The site on the growth inhibitor PemK poses a problem of mixed chemistry. Aliphatic and aromatic side chains from its strands and a helix lie among charged residues, so a binder must cover nonpolar surface while leaving nearby charges access to water or a partner.

Target sequence: MSDKFQRGDIVLYPYLWRWQNNIHPHRDHGEKDRPVCMILAIKDKEGLTHILLLPISSKPPSHDQKAIEIPGLELRRANLTRYKRGWITVSECNYDVIEKSYHFDARRETIGRFSEAFLEEIRLAFAPFLATGSAKVSRT

Starting design, a 72-residue helical minibinder: MSLKEILKEKLKHVKDKEDVDKVLDKNEDEIDEIGSDEKKKEIFLDLVEKAIKVFPESAGIVAFLIKQIKNQ

In silico complex, binder last:
């Protein structure tokens, strides 16, 4: 099940925004399902798959968020054609472990993928936020 | 050999070695704590090796993994 997921995959996930986590510490679950991009997906020696997830939204970023507007070609490539405009937020992420997650549904099919070039653009924009430690919301 | 020394050797060829070394020095206590648990140490080293292939500027992902594994 978990072996079918790889870096770059887009899945539905109940993403918890950093502001939601700050207001309601100890929440049991996130908001409604939304598309998320797996910017990291690595399996450890025990077979557990560690993932970093970036949220995709039809709304532009709020003032305290940094996001990349998703090009129309990338929306079509990734099967996100319900979106007229889409943004991927790169200033925060959720962290999870697929095999132990109450939030990740490994039975679901992936929605799609972005091109490798766009994934690299996302990675480059996200990496400085990872370095500061302010980006992560742990779902474990 | 300490986990910090193992990491310095394993990461000696990364693009941002100076920044990685700063991260390792700054987080020595956390790294020693991870290293005191052989299972955590093995999982951590495995994750570091895999993650730096995705983030070749490695200081950020190394710092992230230190915090994540320490808190587990």
């Amino acid at each position: 099940m978990s072996d079918k997921f790889q870096r770059g995959d887009i899945v539905l996930y109940p993403y918890l925004w950093r502001w939601q986590n700050n207001i309601h510490p100890h929440r049991d679950h996130g908001e409604k399902d939304r598309p998320v991009c797996m910017i990291l997906a690595i399996k450890d020696k025990e077979g557990l798959t560690h993932i970093l997830l970036l949220p995709i939204s039809s709304k532009p970023p709020s003032h305290d968020q940094k996001a990349i507007e998703i090009p129309g070609l990338e929306l079509r490539r990734a099967n996100l054609t319900r979106y007229k405009r889409g943004w991927i937020t790169v200033s925060e992420c959720n962290y999870d472990v697929i095999e132990k997650s109450y939030h990740f549904d490994a039975r679901r099919e992936t929605i799609g993928r972005f091109s490798e070039a766009f994934l690299e653009e996302i990675r480059l924009a996200f990496a400085p936020f990872l370095a500061t430690g302010s980006a992560k919301v742990s779902r474990t | 050999m300490s986990l910090k020394e193992i990491l310095k050797e394993k990461l000696k060829h990364v693009k941002d070695k100076e920044d990685v070394d700063k991260v390792l020095d700054k987080n020595e206590d956390e790294i020693d704590e991870i290293g005191s648990d052989e299972k955590k140490k093995e999982i951590f080293l495995d994750l570091v090796e895999k993650a730096i292939k995705v983030f070749p500027e490695s200081a950020g992902i190394v710092a992230f993994l230190i915090k994540q594994i320490k808190n587990q």

All structures and binding outcomes described here were computed, not measured. Initially, binder helix 3 lay along target residues L40 to E46, the following loop met the target helix, and helix 4 reached target L52 and Y95. Each variant was made from the best design so far, called the parent.

## Variant 1: A63G

Binder A63, in helix 4, had no persistent target contact. With A63G, the binder was predicted to bind far less readily. No reliable complex emerged, perhaps because flexible glycine destabilized the helix in this sequence background.

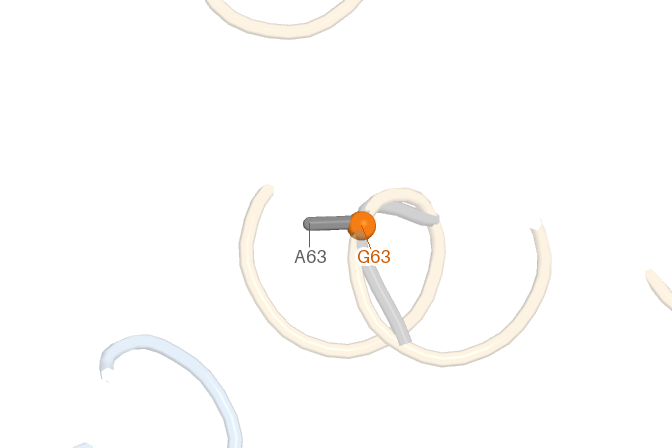
A63G overlaid on the parent's pose, with the old side chain gray, the new orange, and no target residue (blue in other close-ups) near enough to draw. The close-ups each come from a single predicted structure, whose polar contacts are dashed; the description keeps to bonds found in a majority of the models.

## Variant 2: D46Q/L47F/V54Y

In binder helix 3, D46 hydrogen-bonded to the target's K45 backbone, L47 lay against its I42, D44 and H50, and V54 touched its R7 and L40. The modelled grip of D46Q/L47F/V54Y loosened greatly. The binder could not be placed reliably; the larger rings may have crowded the interface, but no single substitution could be blamed.

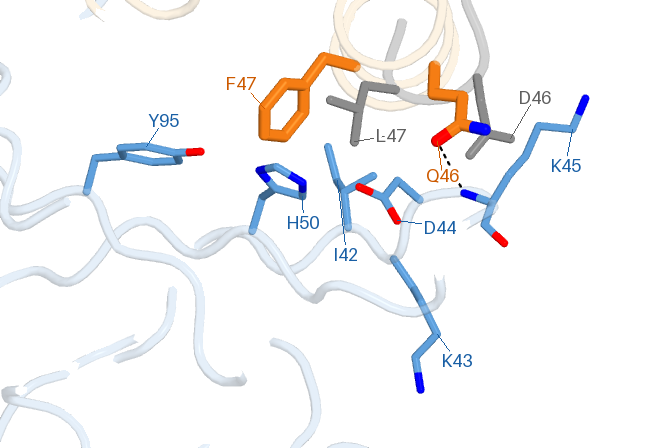
L47F and D46Q with target I42, K43, D44, K45, H50 and Y95.

## Variant 3: V62I

V62I enlarged a helix 4 residue that lacked regular target contact. It appeared to have little effect on predicted binding and was not kept. I62 also stayed off the target, and the salt bridge from binder E57 to target R123 disappeared without evident cost.

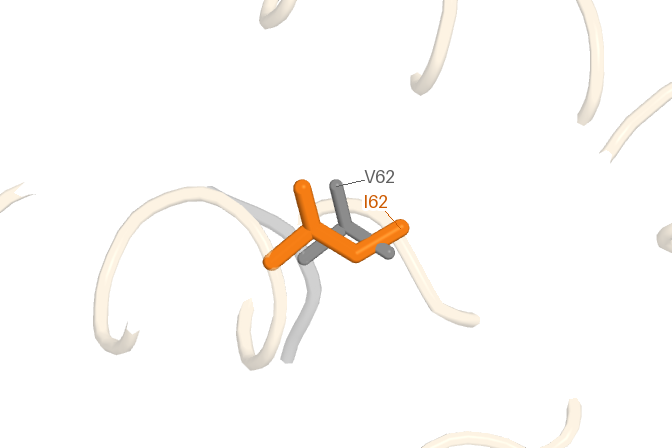
V62I, with no target residue close enough to draw.

## Variant 4: N27H

Binder N27, in helix 2, lay outside the interface. Carrying N27H, the binder was predicted to bind more readily and became the parent. H27 made no lasting target contact either, so the contacts did not explain the gain.

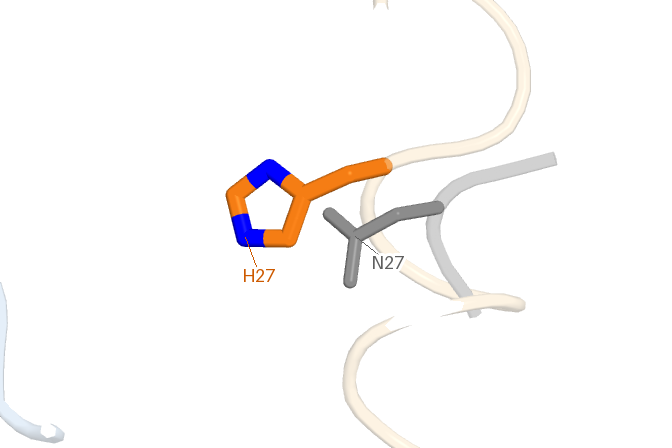
N27H, with no target residue within drawing range.

## Variant 5: H13K/Q68Y/I69F

In binder helix 4, Q68 touched target Y95 and K136, whereas I69, like loop residue H13, had no regular target partner. The computed grip of H13K/Q68Y/I69F tightened, and all three substitutions were carried forward.

Y68 nestled against target H50, Y95, V97 and T140, while K13 and F69 stayed off the target. Binder E42 gained a salt bridge to target K45 as binder D46 lost its hydrogen bond there. Binder V54 gained a backbone hydrogen bond to target R123, and binder F55 reached target I39. The broad tyrosine ring plausibly helped, although this variant did not isolate it.

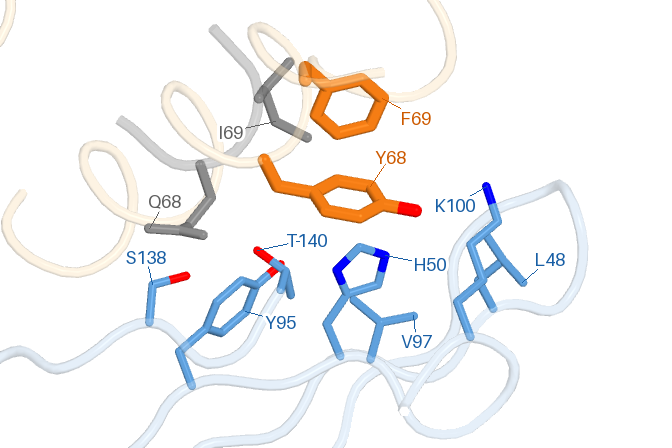
Q68Y and I69F near target H50, Y95, V97 and T140.

## Variant 6: L47K

L47K put a charge where binder leucine had rested against target I42, D44 and H50. It appeared to impair predicted binding severely. K47 retained only I42, and binder F55, I61 and F64 also lost contacts. Although target D44 offered an opposite charge, no salt bridge formed, suggesting that the position suited a compact nonpolar group.

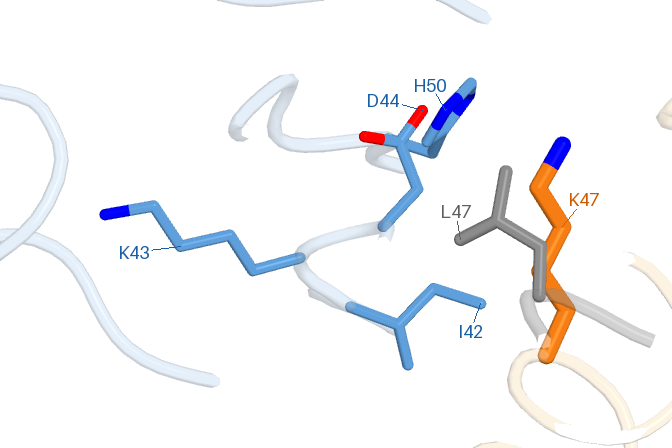
L47K with target I42, K43, D44 and H50.

## Variant 7: D19N/L47F/L65I

Binder L47 occupied the same patch, while D19 in helix 2 grazed target A131 and L65 in helix 4 grazed target H50 and Y95. With D19N/L47F/L65I, the binder was expected to bind far less readily. F47 kept target I42 and H50 but lost D44, and neither N19 nor I65 held a contact. The rigid ring may have fitted poorly, though the other substitutions could have contributed.

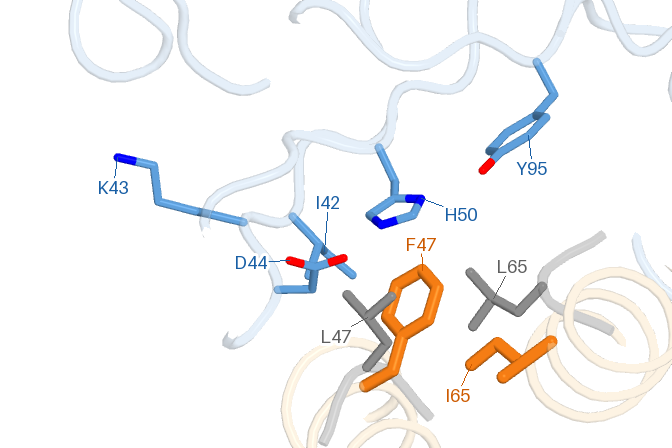
L47F and L65I with target I42, K43, D44, H50 and Y95.

## Variant 8: E42K

Binder E42, in helix 3, formed a salt bridge with target K45. The predicted grip of E42K loosened. K42 only brushed K45, and exchanging attraction for like-charge repulsion probably accounted for the loss.

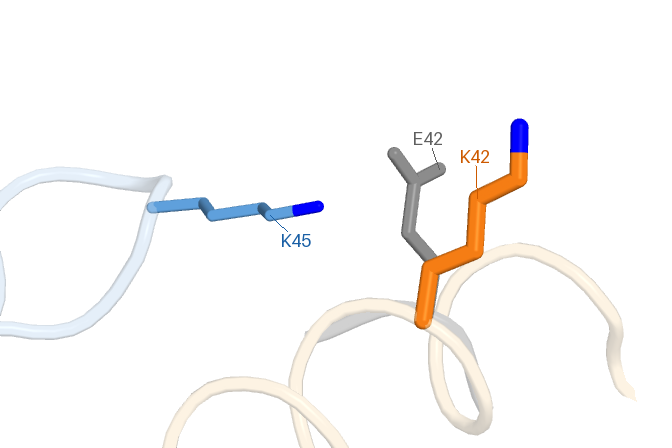
E42K beside target K45.

## Variant 9: F55R

Binder F55 projected from its loop among target I39, L40, R123, F126, A127 and L130. F55R appeared to impair computed binding drastically, leaving no dependable bound arrangement. Arginine was probably costly to bury in this largely nonpolar pocket, especially beside the target's positive R123.

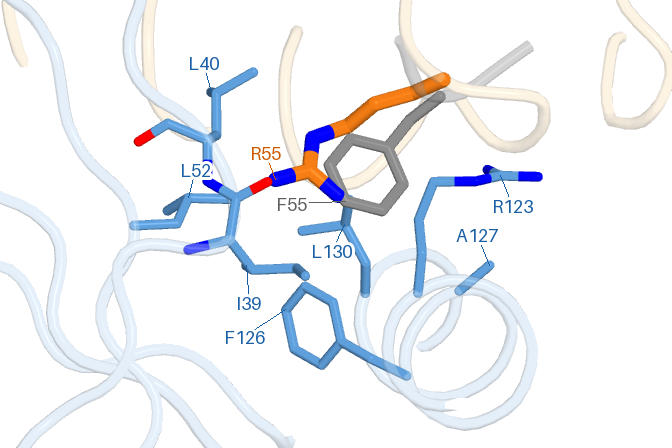
F55R overlaid on the parent's pose, with target I39, L40, L52, R123, F126, A127 and L130.

## Variant 10: V62I/Y68Q

Binder V62 lay off the interface, while Y68 covered target H50, Y95, V97 and T140. Bearing V62I/Y68Q, the binder was predicted to bind less readily. I62 remained uninvolved, and Q68 kept only Y95 from that patch, adding a hydrogen bond to target K136. Because V62I alone had been roughly neutral earlier, losing the ring was the likelier cause.

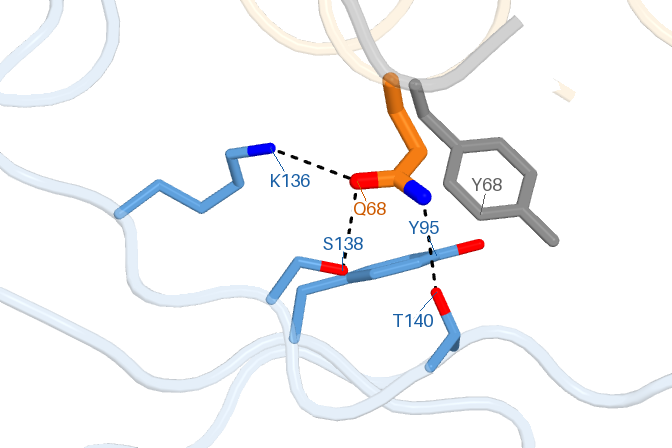
Y68Q, with the parent overlaid on the new pose, near target Y95, K136, S138 and T140.

## Variant 11: S36K/A63G

Binder S36, in helix 2, had no sustained target contact, and A63 now skimmed target K136. The modelled grip of S36K/A63G tightened, and this variant became the parent.

Neither new residue engaged the target, although binder L65 settled against target Y95. A63G had been very damaging in the starting design, so its effect may have depended on K36 or on the substitutions inherited since. The contacts did not resolve this.

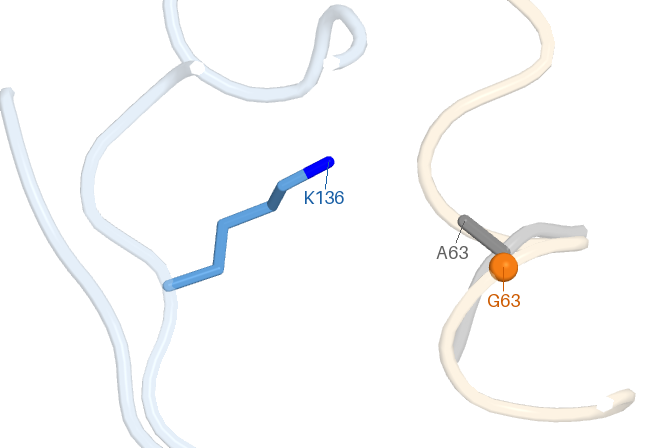
A63G near target K136.

## Variant 12: D46N/L47K/Y68P

Binder D46 touched target K45, while L47 and Y68 covered the patches around target I42 and Y95. D46N/L47K/Y68P appeared to impair predicted binding greatly, and no trustworthy complex was obtained. L47K had already been harmful alone, and proline probably added to the damage by removing the ring and distorting helix 4.

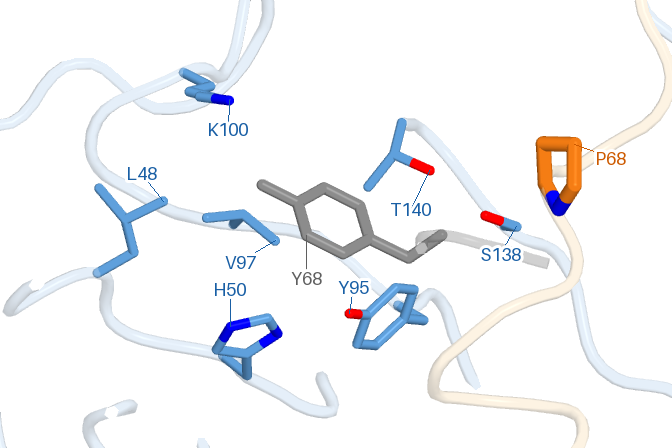
Y68P overlaid on the parent's pose, near target H50, Y95, V97 and T140.

## Variant 13: P56E/G60M/Y68F

Binder loop residue P56 grazed target R123. In helix 4, G60 skimmed target L130, A131 and K136, and Y68 held its usual patch. With P56E/G60M/Y68F, the binder was expected to bind far less readily.

E56 had no lasting contact, M60 met target L130 and A131, and F68 retained only target Y95. The tyrosine hydroxyl may have mattered, but replacing proline and glycine could also have shifted the backbone.

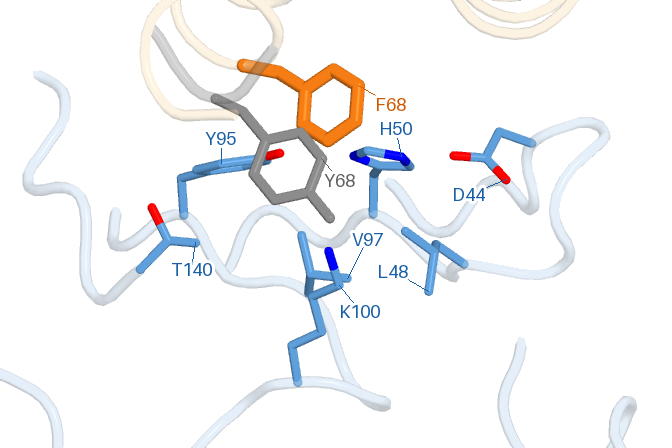
Y68F near target H50, Y95, V97 and T140.

## Variant 14: I43N

Binder I43, in helix 3, rested against target D44 and E46. The computed grip of I43N neither tightened nor loosened appreciably, and the parent was retained. N43 touched target D44 and K45 and hydrogen-bonded to the K45 backbone. At this polar edge, the new bond may have offset lost nonpolar packing.

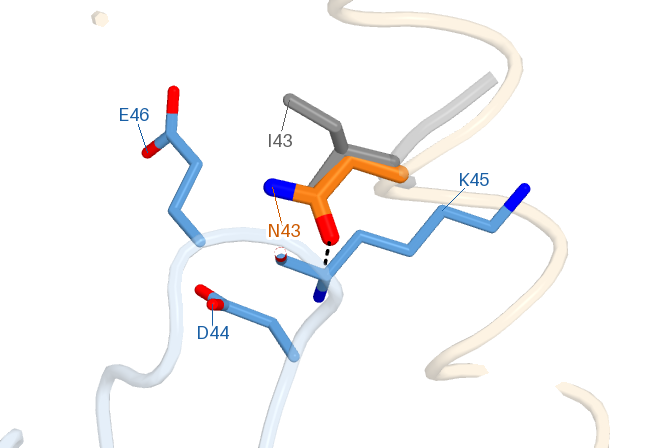
I43N with target D44, K45 and E46.

## Variant 15: L47K/V54I

Binder L47 met target I42, D44 and H50, while V54 touched target L40 and made a backbone hydrogen bond to target R123. L47K/V54I appeared to impair modelled binding severely. The binder's placement became uncertain. The lysine could have sufficed for this loss, leaving the effect of V54I unknown.

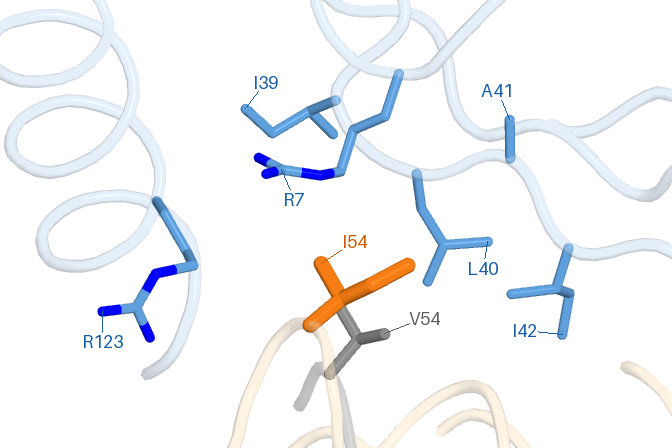
V54I with target R7, I39, L40, A41, I42 and R123.

## Variant 16: S58D/Y68K

Binder loop residue S58 touched target A131, and Y68 lay against target H50, Y95, V97 and T140. Carrying S58D/Y68K, the binder was predicted to bind far less readily. D58 lost its contact; K68 kept target Y95 and hydrogen-bonded to target S138 and T140, but left H50 and V97. Polar bonds again seemed a poor substitute for ring packing, although S58D may have shared responsibility.

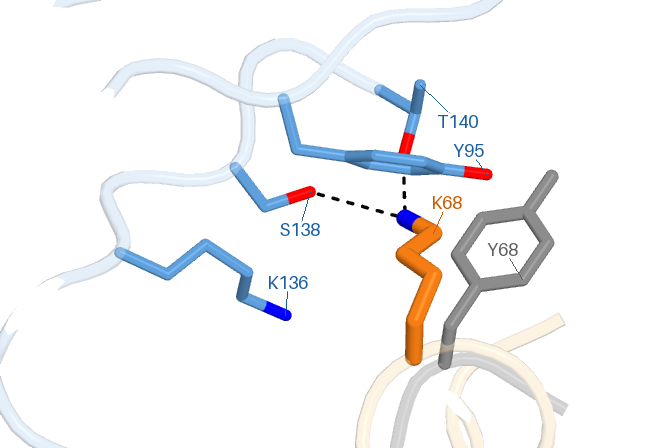
Y68K, with the parent overlaid on the new pose, near target Y95, K136, S138 and T140.

## What the target asks of a binder

The best design was variant 11, which carried H13K/N27H/S36K/A63G/Q68Y/I69F. It was predicted to bind far better than the starting design, with a confidently modelled interface.

Final sequence: MSLKEILKEKLKKVKDKEDVDKVLDKHEDEIDEIGKDEKKKEIFLDLVEKAIKVFPESAGIVGFLIKYFKNQ

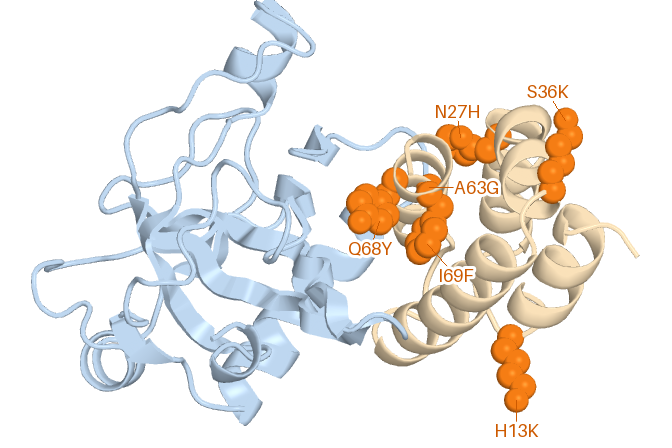
The final complex, with the target pale blue, the binder pale orange and side chains that differ from the start as orange spheres.

The predictions favored three binder anchors: leucine at 47 against target I42, D44 and H50; phenylalanine at 55 between target I39, L40 and the helix bearing F126; and tyrosine at 68 across target H50, Y95, V97 and T140. Binder I61 and F64 added nonpolar packing around target L52, though neither was varied. At the polar edge, the predictions favored an acidic residue at binder position 42 facing target K45, and accepted isoleucine or asparagine at 43.

They disfavored positive charge at binder positions 42, 47 and 55. Variants that put phenylalanine at 47 or replaced Y68 also fared worse, though always with other substitutions present. Some predicted gains came from residues outside the interface, and as A63G suggested, such substitutions need evaluating in each new sequence background.